A nanobody against a STAS domain protein

How can a binder cover greasy side chains without stranding the charged groups beside them? That is the problem posed by this site on a STAS domain-containing protein from Planctomycetaceae. Nothing here is measured in a laboratory: every structure and outcome comes from a prediction model.

Target: MYSCNKQGAISIIEGTDALALDYLEEIGGLFDECLNSGQPKIVFSFKNTPLVDSAGLEWLLDALEKCLISGGNLKLAAPNPLCEDILRITGFLSRFEVYPDTLSAVGSYTR

Starting nanobody: EVQLVESGGGVVQPGGSLRLSCVASRIDFSRHIFAWYRQTPGNQRDWLATISPSGYTYYADSVKGRFTVSRDNAKNTVYLQMNSLRPEDTALYYCRDYLNGYWGQGTLVTVSS

Modelled complex:
Amino acid sequence: MYSCNKQGAISIIEGTDALALDYLEEIGGLFDECLNSGQPKIVFSFKNTPLVDSAGLEWLLDALEKCLISGGNLKLAAPNPLCEDILRITGFLSRFEVYPDTLSAVGSYTR
Amino acid sequence: EVQLVESGGGVVQPGGSLRLSCVASRIDFSRHIFAWYRQTPGNQRDWLATISPSGYTYYADSVKGRFTVSRDNAKNTVYLQMNSLRPEDTALYYCRDYLNGYWGQGTLVTVSS
């Protein structure tokens, strides 16, 4: 289950399911709604996301590109140690701004 | 070419234990993420557990508390310790190079009284 919550102009996508193939249609729908609200300032929070697969990683790259094209950004927050290890091994830590918690990621947009 | 070879399958009574092994070759094992899956006839392969290079793990609810995945980087081997086995655990068990999509040939586990 995924949801999108707003904090000011910033959209926060988070859920309790893996960032994986079976959930990408749901996540993509929420993300597309965030793109339609102007210049996208989006945080994907891994706070309760237990795992990410190859399809999920590919989706993150595509989503980042969509945000950047629109003059916005997609930032990542709160990966658990397993997800962080996956992000590190795949080089994602050099492609995304990654924050230890959701609040820090949200705060980064106001500075 | 990456090669993954599972072993340790066999016949065991309900409540019993087995330890599966997966030996990986032709890769830098210590930098790869591995997972275990199982498959019954006519069904898709079900994910069971994933282990990162640093040893972090995550398990499917169906096996959490009964199965333990581990790795020995010196032996290029991933293990699946299966305890409290049930008849529904009967399946062909596969290891996978999680992100790169390579599969082993599988090892059969039969849980039967």

Numbering runs sequentially along each chain, not by an antibody scheme. The site combines a target loop, Pro50 to Asp53, with helical surface that includes Leu57, Pro81, Leu82, Asp85, Ile86, Arg88 and Ile89. Every mutation is in the binder and is judged against the baseline, the best design so far.

1. Problem: In CDR3, Tyr98 packs against target Leu51 and Asp53, and Leu99 against target Asp53, Ser54 and Leu57. Does the p.Tyr98Arg, p.Leu99Ile variant show enhanced predicted affinity? Solution: No, greatly diminished, with no reliable binding pose. Losing the ring or moving the leucine's branch may spoil the fit, and the pair cannot tell us which.

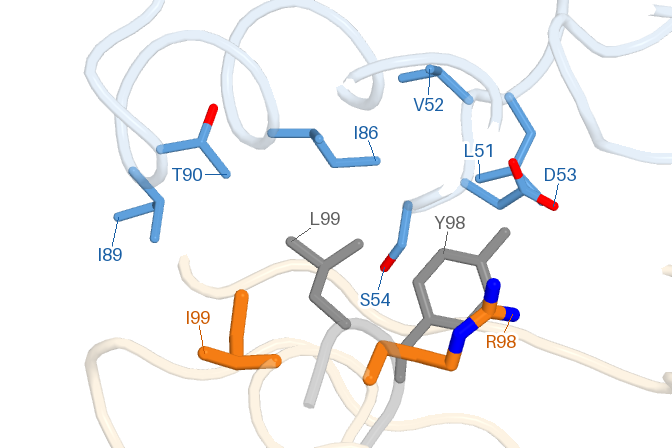
p.Tyr98Arg and p.Leu99Ile overlaid on the baseline pose near target Leu51, Asp53 and Ser54, with old side chains gray, new ones orange and target residues blue. Throughout, dashed lines are the polar contacts of just the one model drawn; the description keeps to bonds found in a majority of the models.

2. Problem: Pro53 in CDR2 rests on target Ile89, and Tyr98 on target Leu51 and Asp53. Will the target be bound less tightly after p.Pro53Ser and p.Tyr98Phe? Solution: Yes, far less tightly, the model predicts, and it cannot place the binder with confidence. Proline's rigidity, tyrosine's hydroxyl or both may matter.

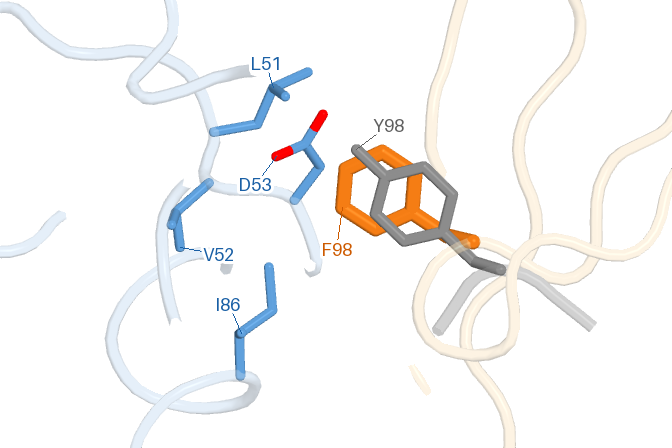
p.Tyr98Phe beside target Leu51, Val52 and Asp53.

3. Problem: In CDR2, Ser52 hydrogen-bonds to target Asp85, and Tyr58 lies against target Pro50 and Leu51. What is your verdict on p.Ser52Arg with p.Tyr58Ser: help, hindrance or neither? Solution: A large predicted hindrance, leaving no dependable pose. Arginine may be too bulky for the serine's place, while serine at 58 offers little nonpolar surface.

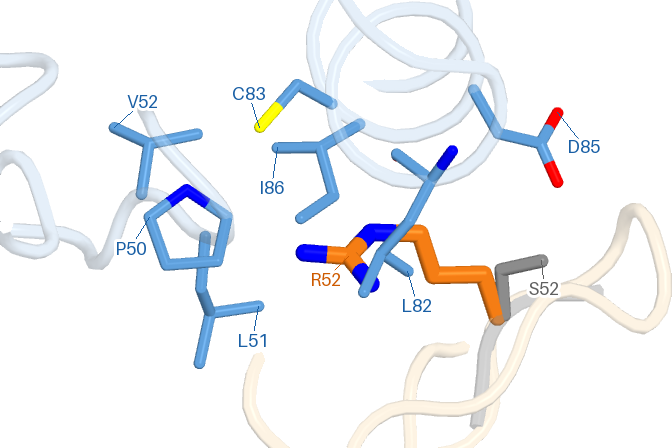
p.Ser52Arg overlaid on the baseline pose near target Leu82, Asp85 and Ile86.

4. Problem: Tyr56 in CDR2 covers target Pro81, Leu82 and Asp85, while its neighbour Thr57 only grazes Leu82. Do p.Tyr56Met and p.Thr57Leu give better affinity than the baseline has? Solution: No, much poorer predicted affinity, and the docking is uncertain. Flexible methionine may be a poor substitute for a flat ring, though Leu57 could also be responsible.

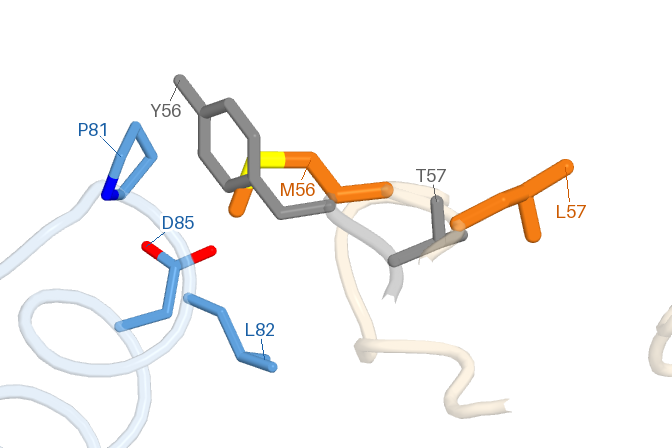
p.Tyr56Met and p.Thr57Leu beside target Pro81, Leu82 and Asp85.

5. Problem: The binder's Ser54, in CDR2, hydrogen-bonds to target Asp85, partly through the backbone, and Tyr98 meets target Leu51 and Asp53. Can you tell whether p.Ser54Arg with p.Tyr98Arg improves or worsens binding? Solution: It worsens predicted binding severely, and no convincing complex emerges. Each arginine replaces a residue that touches an aspartate, so opposite charges alone seem insufficient.

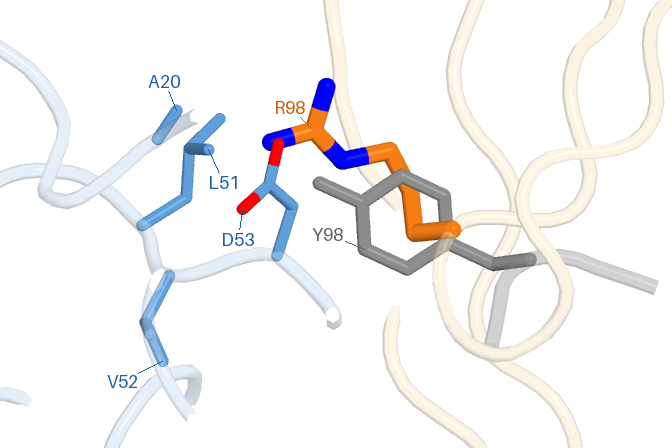
p.Tyr98Arg beside target Leu51, Val52 and Asp53.

6. Problem: Return to the binder's Ser54 and its hydrogen bonds to target Asp85. Does p.Ser54Arg alone show enhanced affinity? Solution: Yes, enhanced in the prediction, and it enters the baseline. Arg54 keeps the backbone hydrogen bond, forms a salt bridge with Asp85 and packs against both Asp85 and target Arg88. The bridge probably outweighs repulsion from Arg88. This also points to p.Tyr98Arg as the cause of the loss in trial 5.

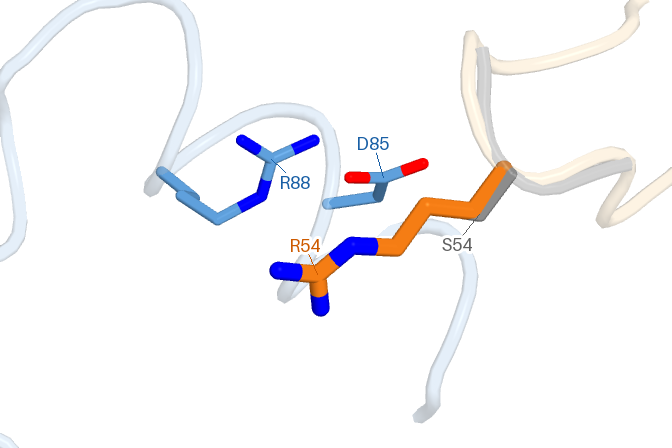
p.Ser54Arg beside target Asp85 and Arg88.

7. Problem: Tyr56 sits on target Pro81, Leu82 and Asp85, and Tyr98 on target Leu51 and Asp53. Will the target be held less tightly after p.Tyr56Leu and p.Tyr98Leu? Solution: Yes, far less tightly by prediction, with no trustworthy pose. Leucine is greasy but not flat, and at least one of these positions may need a ring.

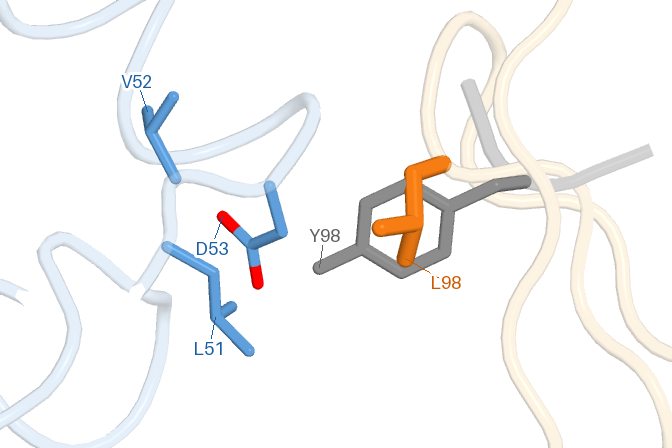
p.Tyr98Leu beside target Leu51, Val52 and Asp53.

8. Problem: Thr50 in CDR2 and Tyr98 flank target Leu51, with Tyr98 also touching target Asp53. Are p.Thr50Arg and p.Tyr98Trp a help, a hindrance or neither? Solution: A major hindrance in the model, which finds no secure arrangement. Both side chains grow, so crowding around Leu51 is plausible.

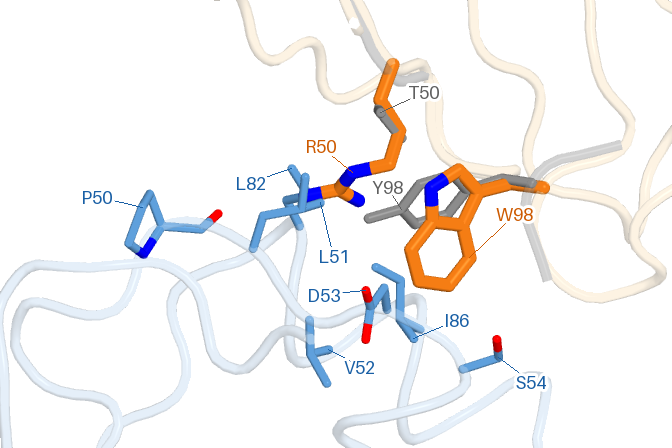
p.Thr50Arg and p.Tyr98Trp overlaid on the baseline pose near target Pro50, Leu51 and Asp53.

9. Problem: Tyr56 contacts target Pro81, Leu82 and Asp85, and Tyr58 contacts target Pro50 and Leu51. Do p.Tyr56Phe and p.Tyr58Leu give this binder better affinity? Solution: Yes, better predicted affinity, and both are carried forward. Phe56 keeps the same partners, while Leu58 keeps its own and adds target Leu82. Elsewhere, Pro53 regains contact with target Ile89, and Tyr98 reaches target Val52. Wholly nonpolar side chains may suit these prolines and leucines, but the two effects are not separated.

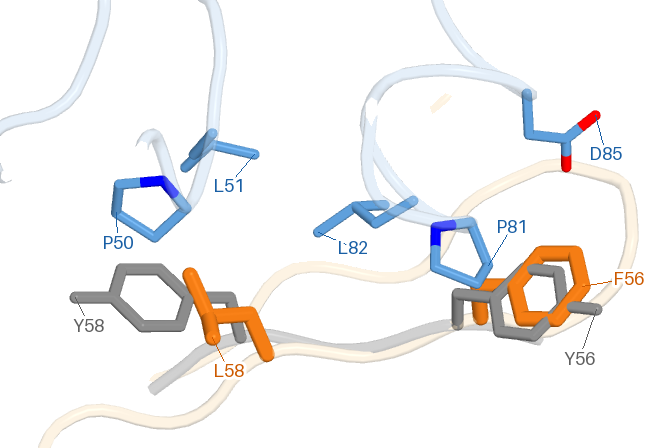
p.Tyr56Phe and p.Tyr58Leu beside target Pro50, Leu51, Pro81, Leu82 and Asp85.

10. Problem: In CDR1, Arg31 leans on target Ile89, and Ile33 on target Ile86. Does p.Arg31Gln with p.Ile33Val improve or worsen binding? Solution: It improves predicted binding, and both join the baseline. Yet Gln31 only brushes target Arg88 and Ile89, and Val33 only brushes Ile86 and Ile89. Leu99 gains target Ile86 and loses target Ser54, while Tyr98 leaves target Val52. These contacts do not clearly explain the gain, although removing a positive charge near Arg88 may help.

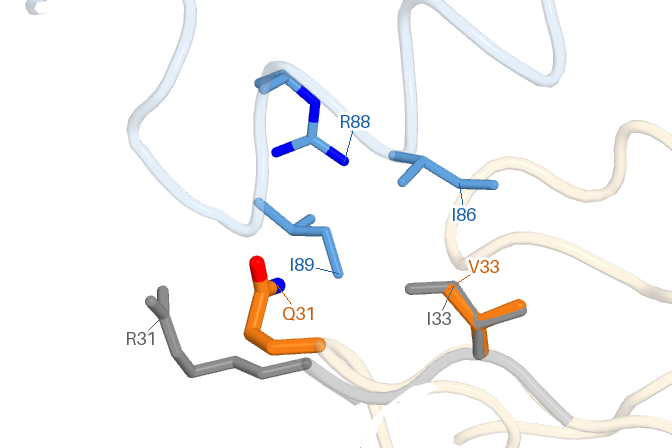
p.Arg31Gln and p.Ile33Val beside target Ile86, Arg88 and Ile89.

11. Problem: Ser52 hydrogen-bonds to target Asp85, and Tyr98 packs against target Leu51 and Asp53. Does the p.Ser52Tyr, p.Tyr98Phe variant show enhanced affinity? Solution: No, sharply diminished in the prediction, with the pose unresolved. As in trial 3, position 52 may lack room for a large residue, but the missing hydroxyl at 98 is also a suspect.

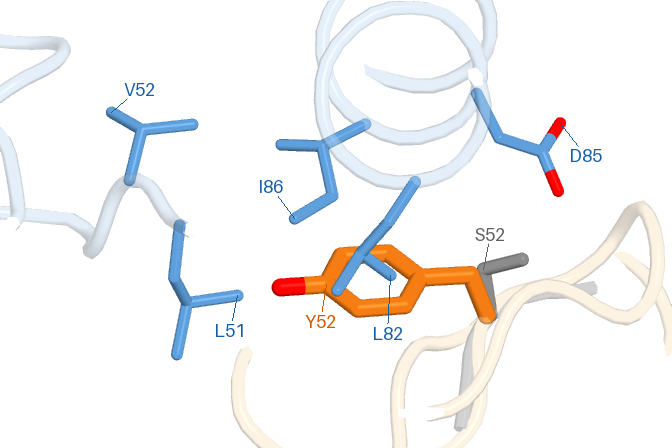
p.Ser52Tyr overlaid on the baseline pose near target Leu82, Asp85 and Ile86.

12. Problem: Thr50 now makes only glancing contact with target Leu51, and Phe56 covers target Pro81, Leu82 and Asp85. Will binding be less tight after p.Thr50Gln and p.Phe56Tyr? Solution: Yes, it is predicted to be much less tight, and no reliable complex forms. Either a longer polar residue beside Leu51 or the restored hydroxyl could be responsible.

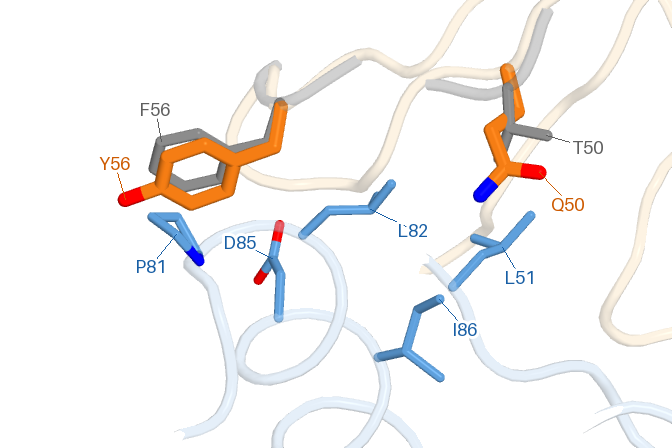
p.Thr50Gln and p.Phe56Tyr overlaid on the baseline pose near target Leu51, Pro81, Leu82 and Asp85.

13. Problem: Take Phe56 by itself, still on target Pro81, Leu82 and Asp85. What is your verdict on p.Phe56Tyr: help, hindrance or neither? Solution: Neither, really, by prediction, so Phe56 stays. Tyrosine touches the same residues, and its hydroxyl seems unimportant. That implicates p.Thr50Gln in trial 12 and hints that Leu58 supplies the gain in trial 9.

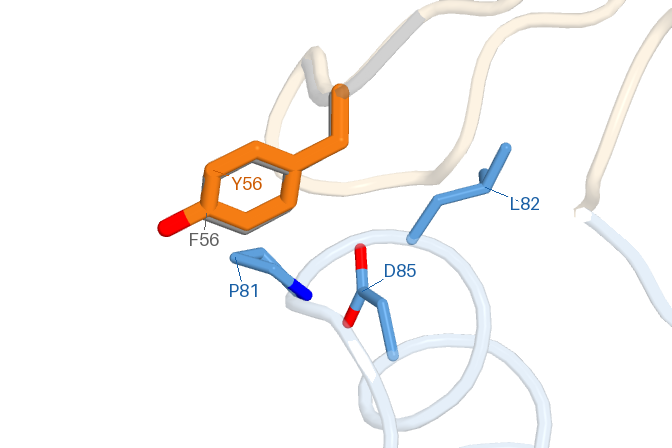
p.Phe56Tyr beside target Pro81, Leu82 and Asp85.

14. Problem: Phe56 lies on target Pro81, Leu82 and Asp85, and Leu99 on target Asp53, Leu57 and Ile86. Do p.Phe56Lys and p.Leu99Ser give better affinity? Solution: No, far poorer predicted affinity, without a credible pose. Both put polar groups where hydrophobic ones meet the target, probably sacrificing packing.

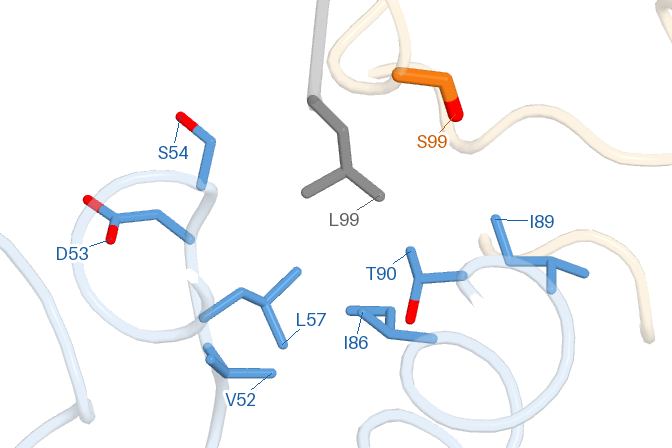
p.Leu99Ser overlaid on the baseline pose near target Asp53, Leu57 and Ile86.

15. Problem: Arg54 forms a salt bridge with target Asp85 and lies close to target Arg88. Can you tell whether p.Arg54Glu improves or worsens binding? Solution: It worsens predicted binding drastically, and the model loses confidence in the pose. Glutamate might in principle pair with Arg88, but repulsion from Asp85 apparently dominates. That fits the order here: arginine, then serine, then glutamate.

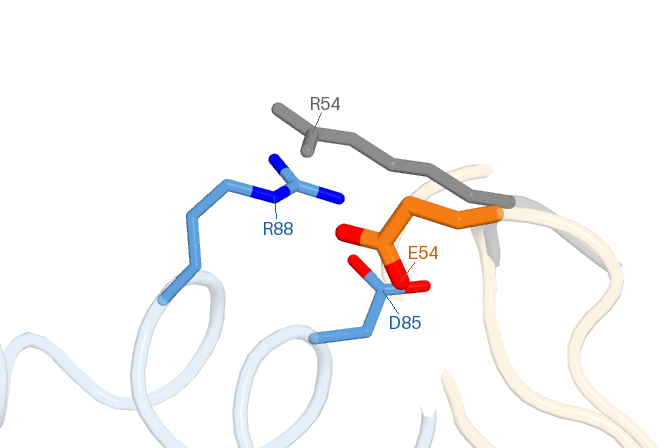
p.Arg54Glu overlaid on the baseline pose near target Asp85 and Arg88.

16. Problem: Phe56 packs against target Pro81, Leu82 and Asp85, and Leu58 against target Pro50 and Leu51. Does the p.Phe56His, p.Leu58Ile variant show enhanced affinity? Solution: No, predicted affinity is diminished, though the binder still docks. His56 keeps Pro81 and Leu82 but loses Asp85, Ile58 touches Pro50, Leu51 and Leu82, and Leu99 slips off target Leu57. The smaller, more polar ring or the shifted branch may loosen the fit.

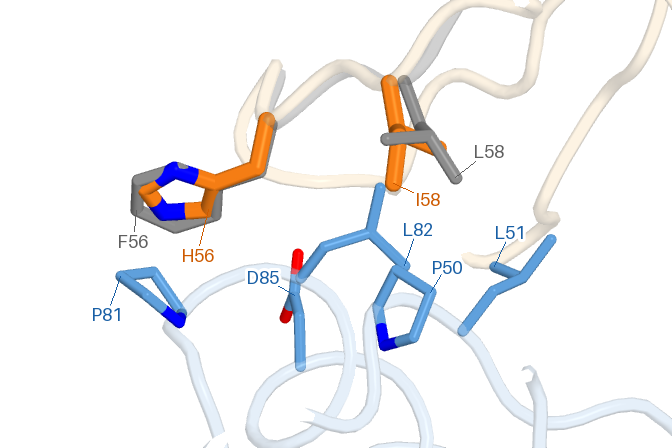
p.Phe56His and p.Leu58Ile beside target Pro50, Leu51, Pro81, Leu82 and Asp85.

The best design is therefore that of trial 10, carrying p.Arg31Gln, p.Ile33Val, p.Ser54Arg, p.Tyr56Phe and p.Tyr58Leu. It is predicted to bind far better than the starting nanobody, through a confidently modelled interface.

Final nanobody: EVQLVESGGGVVQPGGSLRLSCVASRIDFSQHVFAWYRQTPGNQRDWLATISPRGFTLYADSVKGRFTVSRDNAKNTVYLQMNSLRPEDTALYYCRDYLNGYWGQGTLVTVSS

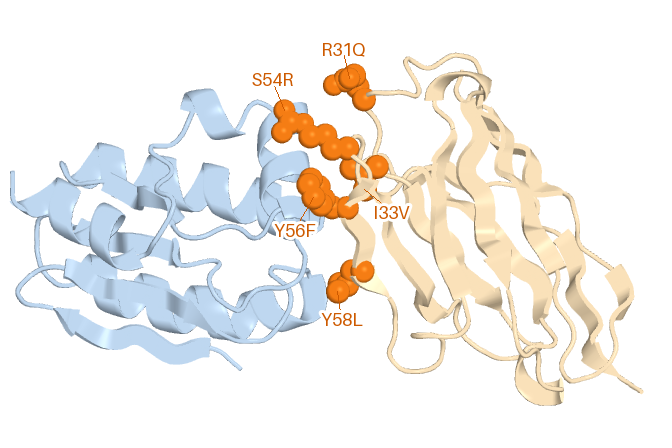
The whole final complex, with the target pale blue, the binder pale orange and side chains that differ from the start as orange spheres.

So what does this target want? The predictions favor a CDR2 built around target Asp85, with a small hydrogen-bonding serine at 52 and an arginine at 54 for the salt bridge. They favor nonpolar cover alongside: Pro53 on target Ile89, phenylalanine or tyrosine at 56 on target Pro81 and Leu82, and leucine at 58 on target Pro50 and Leu51. In CDR3, they favor keeping Tyr98 on target Leu51 and Asp53, and Leu99 on target Leu57 and Ile86. In CDR1, the lightly touching Gln31 and Val33 are favored as a pair.

The clearest things to avoid are a negative charge at 54, arginine at 98 and a longer polar residue at 50. Bulk at 52, loss of the ring at 56 and other replacements at 53, 98 or 99 also fare badly in the predictions, but only alongside a second mutation, so those warnings are less certain.